The binder covers a stretch of β-sheet on a DUF1491 family protein from Hyphomicrobiales, together with the edge of a neighbouring helix and nearby loops. This surface presents a phenylalanine and a tyrosine, bordered by arginines and glutamates. The binder is a helical minibinder of 68 residues. All structures and outcomes here are model predictions, so experiments might show different effects on binding.

Target sequence: MRLTSDFWCSAFMRQIRAEGGFAYLTRRGSQEAGAIFILFRRNDGFIDLYAPAPQSAYQGDQNYDDRQFMSVLLSSKEDVVVDKLEKELRFDPDLWLVEVENYNSNTLPHFVHVLNLE

Starting binder sequence: SEEIERIKEEVRKRAREATRELKRAGKLSKEDRDEIFELVDEVNDEEDLEEVREKARELYEKLAEVLQ

This is the structural model for those sequences.
Amino acid sequence: MRLTSDFWCSAFMRQIRAEGGFAYLTRRGSQEAGAIFILFRRNDGFIDLYAPAPQSAYQGDQNYDDRQFMSVLLSSKEDVVVDKLEKELRFDPDLWLVEVENYNSNTLPHFVHVLNLE
Amino acid sequence: SEEIERIKEEVRKRAREATRELKRAGKLSKEDRDEIFELVDEVNDEEDLEEVREKARELYEKLAEVLQ
Repeated sequence: MRLTSDFWCSAFMRQIRAEGGFAYLTRRGSQEAGAIFILFRRNDGFIDLYAPAPQSAYQGDQNYDDRQFMSVLLSSKEDVVVDKLEKELRFDPDLWLVEVENYNSNTLPHFVHVLNLE
Repeated sequence: SEEIERIKEEVRKRAREATRELKRAGKLSKEDRDEIFELVDEVNDEEDLEEVREKARELYEKLAEVLQ
């Protein structure tokens, strides 16, 4: 069973909040299938931005709540992140944006997987 | 409906702005934060226009109380 983007974002934000973090739905996208971007706003003022992993990774995940992400910006300033998001929105106006604060991104929920593309 | 989604979007925006400002000022308790997020979730989960409006007002009253 595959969760909609709407439901996944809601579950993600609830889990972050349960762990003491702040999570906001900054942009609502396509209810069923919109791509989910996750923005981690760090206490030092820098931002990490995560995008969905390549589509091939989703083909192996059809029956799970899990979603795979990759970092597309790390330790970046606000203006760089805003510019990146504007470009992403130009190509995909259906994307979702969830912002997270006060949360250690090294302890992401079990259903959130970050690919190491180094 | 379009009106329901407009209210939900405004609720999300207003709550985000308020909690971010209160957090920066050191004026947001965990209890108030949790209540605010719960109220936002209730608005976003609602499908009836009058219920959405009522729950949005409840949220705005809570925000006004905390910002005081």

Target residues are labelled as such, and all others belong to the binder. In helix 1 of the starting design, Arg12 lies against target Leu25, while Arg16 and Thr19 meet target Tyr24. Arg20 forms salt bridges with target Glu99 and Glu101, and Lys23 also pairs with the latter. Lys23, loop residue Leu28, and Arg33 and Phe37 of helix 2 surround target Phe22, and Asp41 pairs with target Arg17. Each candidate is made from the current lead, the best design so far, and compared with it.

Glu9Asp/Arg12Gln/Lys13Leu/Thr19Asn comes out far ahead of the starting design in the prediction. All four changes lie in helix 1. Asp9 hydrogen-bonds to the backbone of target Arg28 and Leu13 rests on target Thr26, where neither predecessor has a lasting contact. Gln12 stays against target Leu25 and adds a hydrogen bond to its backbone. Asn19 preserves the hydrogen bond to target Tyr24 and also reaches target Phe22. Elsewhere, Arg16 gains a salt bridge to target Glu99, Lys23 loses its own to target Glu101, and Lys8 and Arg16 come near target arginines. The new backbone hydrogen bonds plausibly fix the helix against the sheet, though no single change can be credited. This candidate becomes the current lead.

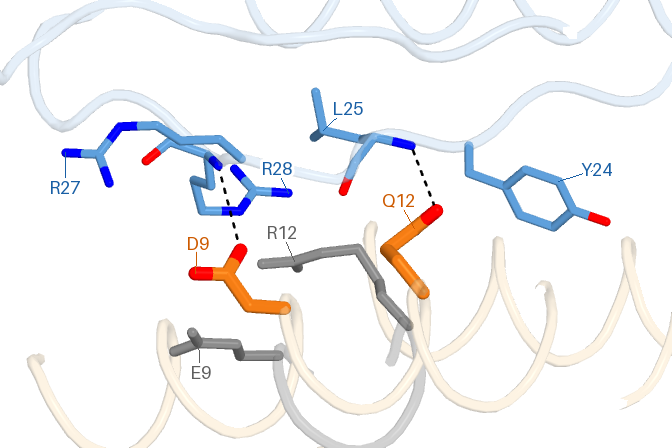
Arg12Gln and Glu9Asp beside target Tyr24, Leu25 and Arg28, with old side chains in gray, new ones in orange and target residues in blue. Dashes in these pictures mark polar contacts in a single prediction; the description keeps to bonds found in a majority of the models.

With Glu5Asp/Lys8Leu/Lys23Glu/Asn44Val, the modelled interaction gets much weaker. In the current lead, Glu5 and Lys8 lie against target Arg28, and Asn44 hydrogen-bonds to it from helix 2. Their replacements all but abandon that arginine, and Asp9 and Leu13 lose their contacts too. Glu23 gains a hydrogen bond to target Asn102, apparently too little to make up for the loosened hold.

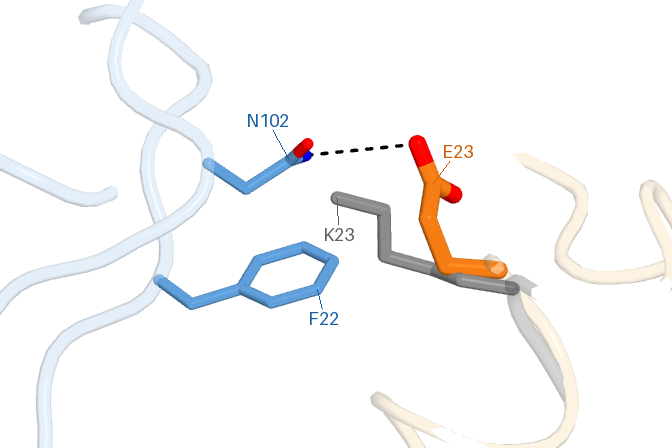
Lys23Glu with target Phe22 and Asn102.

Glu5Asp/Arg16Thr/Leu28Phe/Asp41Gly falls far behind in the prediction. The candidate cannot be placed reliably on the target, so any explanation rests on the old contacts. Threonine cannot reproduce the salt bridge from Arg16 to target Glu99. Glycine removes the carboxylate that pairs with target Arg14 and Arg17, and its flexibility may also loosen helix 2.

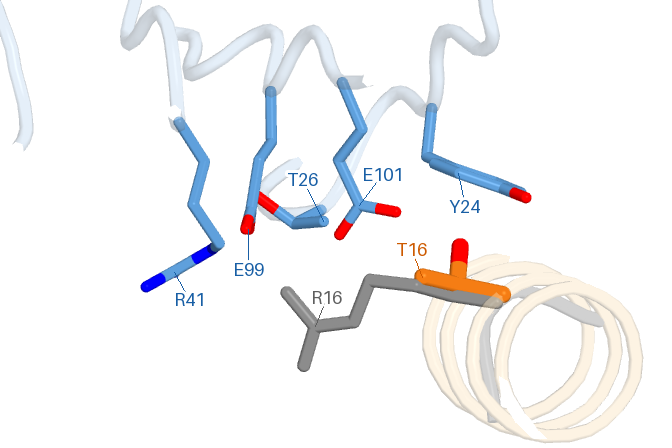
Arg16Thr laid onto the current lead's pose, near target Tyr24, Arg41 and Glu99.

Leu13Gln/Lys23Tyr/Phe37Glu/Asn44Gln makes the modelled interaction far weaker, leaving no dependable binding geometry. Phe37 normally nestles against target Arg17, Phe22 and Tyr24. Glutamate would put a charge in that largely aromatic setting, where shedding its water is probably costly. The nonpolar contact of Leu13 with target Thr26 may suffer as well.

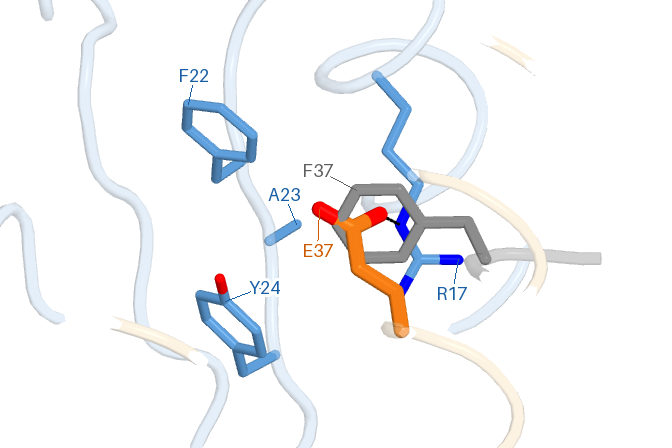
Phe37Glu among target Arg17, Phe22 and Tyr24.

The prediction puts Arg16His/Asn19Tyr/Phe37Met far behind the current lead, with its position uncertain. All three original residues touch target Tyr24, so much of that ring's surroundings changes at once. Tyrosine may be too large to hydrogen-bond where Asn19 does, and methionine, though hydrophobic, lacks the flat face of phenylalanine.

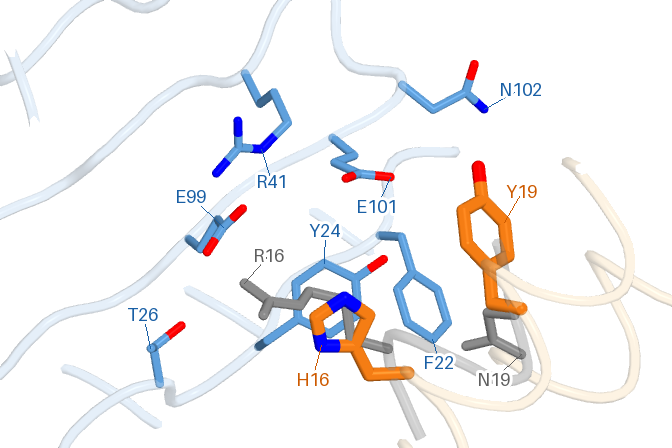
Arg16His and Asn19Tyr near target Phe22, Tyr24 and Glu99.

For Glu5Ser/Arg16Ala/Asn19Arg/Arg33Trp, the modelled interaction is much weaker, and no clear arrangement emerges. Arg33 in the current lead lies along target Phe22 and hydrogen-bonds to the backbone of target Arg17 and Gly21. A rigid indole is unlikely to copy the reach and donor pattern of arginine, while alanine at position 16 offers target Tyr24 little surface.

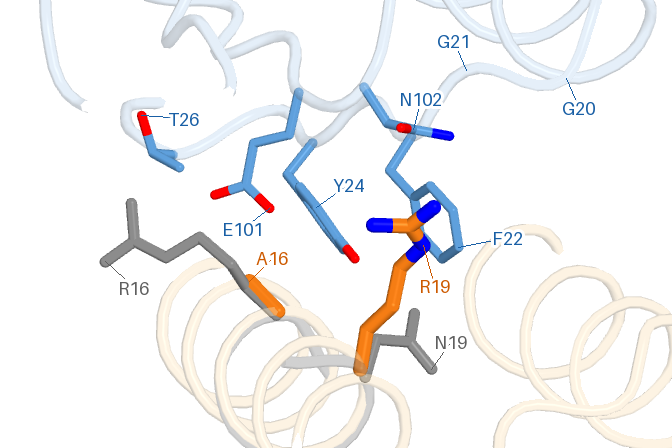
Arg16Ala and Asn19Arg laid onto the current lead's pose, beside target Phe22, Tyr24 and Glu101.

Lys8Leu/Leu28Met/Phe37Glu comes out far behind in the prediction, without a settled placement. Glutamate again replaces the ring that meets the target's aromatic pair, which makes it a reasonable suspect. However, the other changes alter side chains that touch target Arg28 and Phe22, and could contribute.

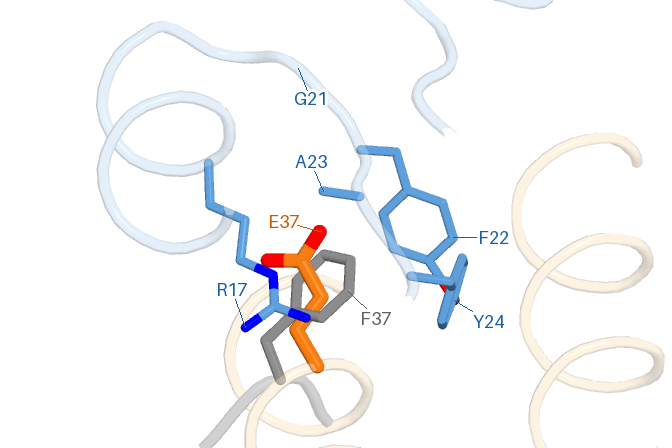
Phe37Glu with target Arg17, Gly21, Phe22 and Tyr24.

Glu5Gln/Arg16Tyr/Asp41Glu greatly weakens the modelled interaction, and the new contacts cannot be read with confidence. Gln5 removes a negative charge beside target Arg28, and Tyr16 cannot form a salt bridge with target Glu99. Glu41 keeps its charge, but an extra methylene may misalign it with target Arg14 and Arg17.

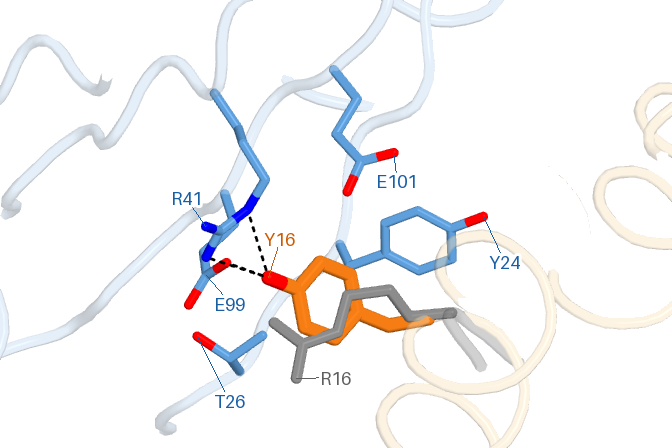
Arg16Tyr beside target Tyr24, Thr26 and Glu99.

With Gln12Leu/Arg20Leu/Phe37Ser, the design drops far behind in the prediction and finds no well-defined seat. A leucine side chain can supply neither the hydrogen bond from Gln12 to the backbone of target Leu25 nor the salt bridge from Arg20 to target Glu101. Serine would probably leave a gap where Phe37 meets the target's rings.

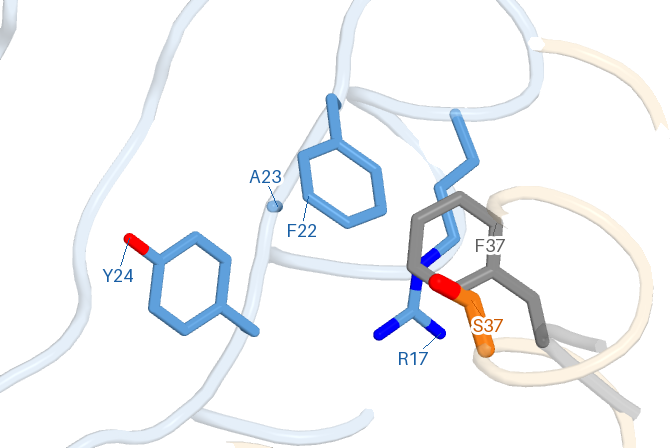
Phe37Ser facing target Arg17, Phe22 and Tyr24.

Glu5Tyr/Arg16Tyr/Phe37Gln/Asn44Asp gives a much weaker modelled interaction and an unresolved complex. Aspartate at position 44 could in principle suit target Arg28. Any such benefit may be masked by the polar replacement for Phe37 and by bulky tyrosines next to target Arg28 and Tyr24.

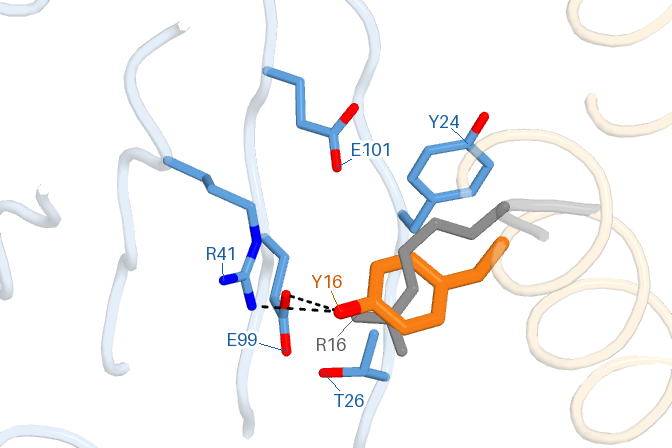
Arg16Tyr with target Tyr24, Arg41, Glu99 and Glu101.

Leu13Phe/Ala15Gln/Arg33Lys/Phe37Trp trails the current lead by a wide margin in the prediction, with no trustworthy docking. The helix 2 changes keep their chemical class but alter shape. Lysine lacks the branched head with which Arg33 reaches the target backbone, and tryptophan may crowd target Phe22 and Tyr24. The larger residues at positions 13 and 15 could also interfere.

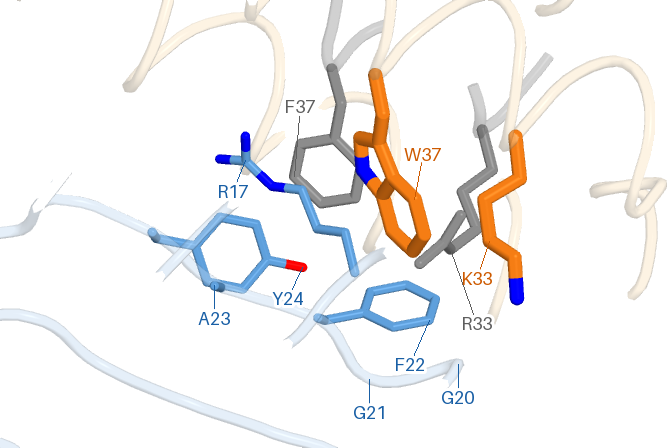
Phe37Trp and Arg33Lys near target Arg17, Gly21, Phe22 and Tyr24.

With Arg16Leu/Glu21Lys/Asn44Glu, the modelled interaction gets stronger. Leu16 still covers target Tyr24, giving up the salt bridge to target Glu99 but also removing a positive charge near target Arg41. Glu44 turns a hydrogen bond with target Arg28 into a salt bridge. Position 21 has no persistent target contact before or after. Elsewhere, Asp9 trades its backbone hydrogen bond for a salt bridge with target Arg28, and the charge of Lys8 no longer sits close to that arginine. Asp41 settles against target Arg14, while Leu13 leaves target Thr26. Better charge matching is a likely explanation, and all three changes carry forward into the current lead.

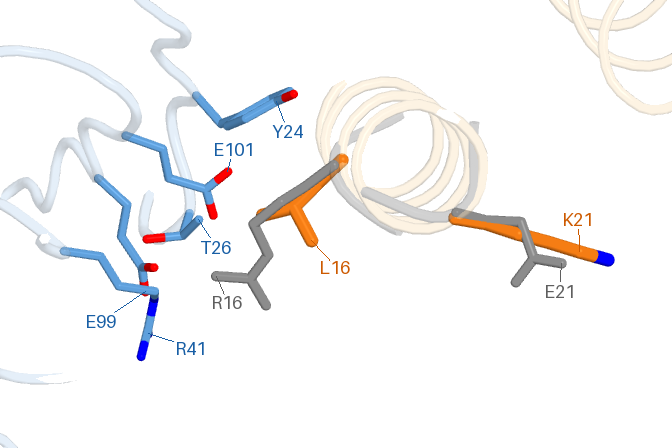
Arg16Leu and Glu21Lys, shown with target Tyr24, Arg41 and Glu99.

Glu5Asp/Lys8Glu/Asp9Thr/Arg20Lys comes out far behind this updated lead in the prediction, and its orientation is uncertain. Thr9 cannot keep the salt bridge to target Arg28, and lysine may not span target Glu99 and Glu101 as Arg20 does. The added acid at position 8 does not rescue the set, suggesting that the exact placement of charge matters.

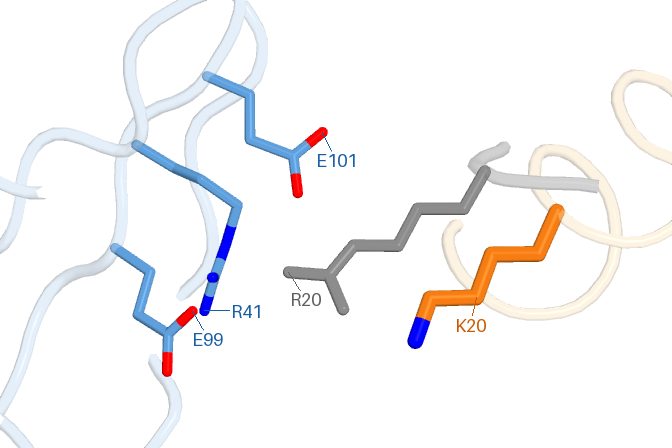
Arg20Lys near target Arg41, Glu99 and Glu101.

Leu16His/Phe37Tyr/Asp45Phe leaves the modelled interaction far weaker, with no credible fit. Phe45 removes the acid that pairs with target Arg14. Histidine at position 16 and the added hydroxyl at position 37 bring polar groups to the contacts around target Tyr24, where they may lack partners.

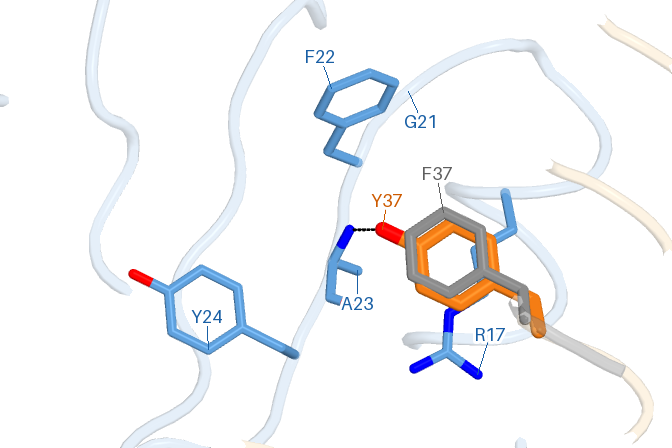
Phe37Tyr beside target Arg17, Phe22 and Tyr24.

The prediction places Asp9Leu/Leu16Met/Leu28Met/Asp41Pro far behind, without a definite binding mode. The lost aspartates account for salt bridges to target Arg28, Arg14 and Arg17, and proline may distort helix 2. The methionines are chemically milder changes, but their effect cannot be separated from the rest.

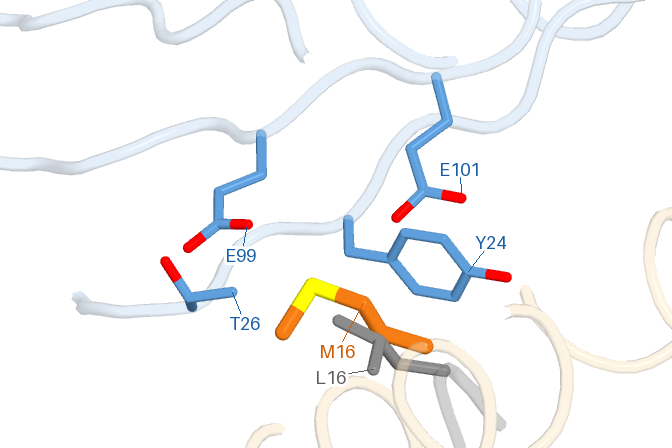
Leu16Met next to target Tyr24 and Thr26.

After Asp9Tyr/Leu16Phe/Phe37Trp/Glu44Gln, the modelled interaction is much weaker and its geometry unreliable. Target Arg28 is deprived of its salt-bridge partners, since Asp9 and Glu44 both become neutral. Larger side chains at positions 16 and 37 may also compete for room around target Tyr24.

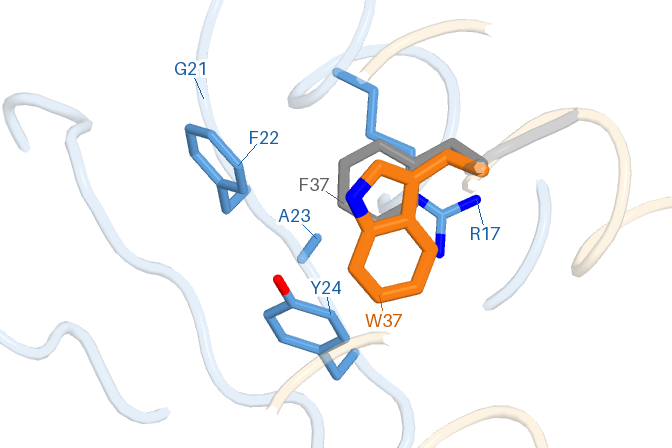
Phe37Trp laid onto the current lead's pose, with target Arg17, Phe22 and Tyr24.

Glu5Trp/Lys23Val/Asp41Tyr lands far behind in the prediction, and where it would sit is unclear. Lys23 lays its aliphatic stem against target Phe22 and pairs its amine with target Glu101, a double role that valine cannot fill. Tyr41 offers target Arg14 and Arg17 a bulky neutral ring in place of an acid, as Trp5 does for target Arg28, probably worsening the charge match.

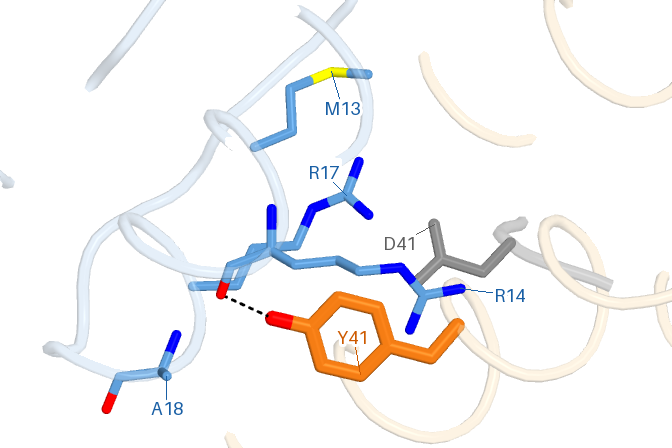
Asp41Tyr beside target Arg14 and Arg17.

Asn19Tyr/Arg20Tyr/Glu44Ala sharply weakens the modelled interaction and yields no convincing complex. The changes remove the charges that pair with target Glu99, Glu101 and Arg28. Adjacent tyrosines may also be hard to accommodate where the compact Asn19 meets target Phe22 and Tyr24.

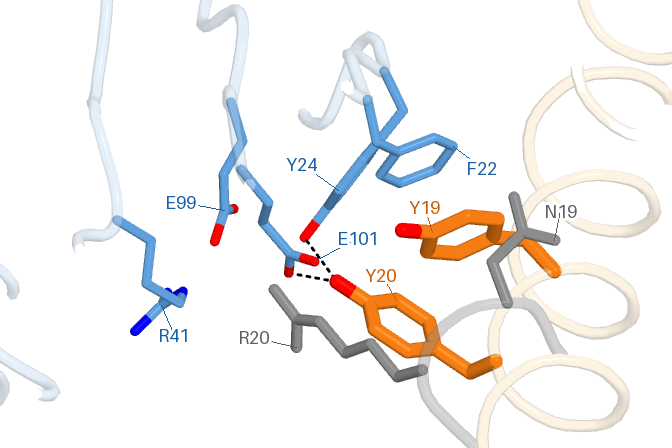
Arg20Tyr and Asn19Tyr with target Phe22, Tyr24, Glu99 and Glu101.

Ala15Leu/Leu16Ile/Lys23Gln comes out far behind in the prediction. Leu15 lies against target Tyr24, which alanine only grazes, and Ile16 keeps contact with the same ring. Gln23 stays on target Phe22 but loses the salt bridge to target Glu101. That loss may matter, although the contacts do not readily explain so large a drop.

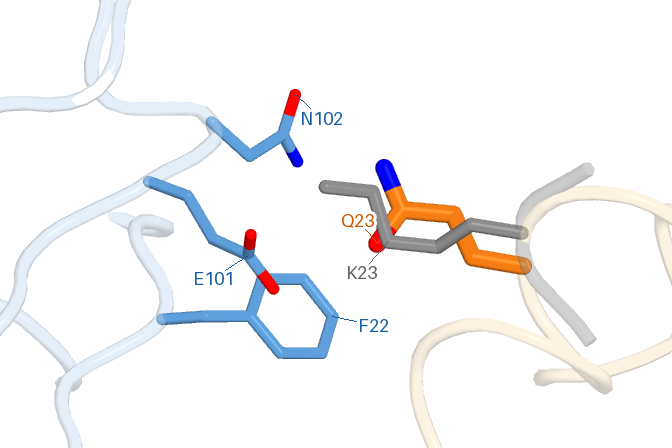
Lys23Gln near target Phe22, Glu101 and Asn102.

The best design overall combines Glu9Asp/Arg12Gln/Lys13Leu/Thr19Asn with Arg16Leu/Glu21Lys/Asn44Glu. It comes out far ahead of the start in the prediction, and its interface is modelled with confidence.

Final binder sequence: SEEIERIKDEVQLRALEANRKLKRAGKLSKEDRDEIFELVDEVEDEEDLEEVREKARELYEKLAEVLQ

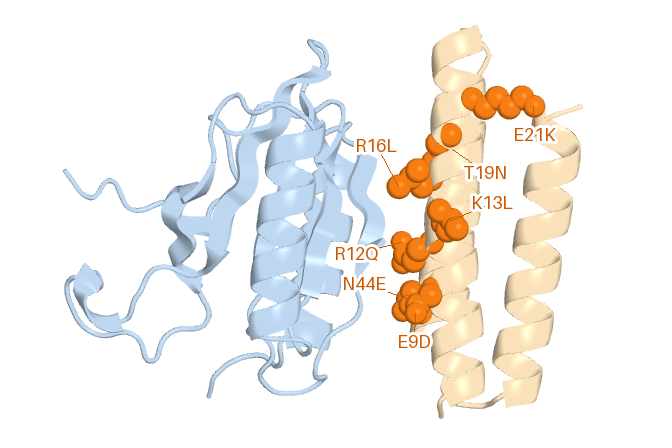
The whole final complex, with the target in pale blue, the binder in pale orange and side chains that differ from the start as orange spheres.

Because every candidate carries several changes, preferences at single positions are inferences. The predictions favor a binder that fits closely around target Phe22 and Tyr24, using phenylalanine at position 37, leucines at 16 and 28, and a small hydrogen-bonding asparagine at 19. They also favor side chains that hydrogen-bond to the target backbone: Gln12 to target Leu25, and Arg33 to target Arg17 and Gly21.

Around that centre, the favored pattern matches charge locally. The acids Asp9 and Glu44 meet target Arg28, with Glu5 and Lys8 lying alongside it. Asp41 pairs with target Arg14 and Arg17, and Asp45 with target Arg14. The long basic side chains of Arg20 and Lys23 serve the acidic patch of target Glu99 and Glu101, whereas position 16, close to target Arg41, appears not to need a charge.

The predictions argue against stripping these salt bridges, putting bulky residues at position 19 or rings at 16, and placing glycine or proline at 41. They also favor leaving Phe37 alone, since every candidate that replaces it, even with another aromatic residue, falls far behind.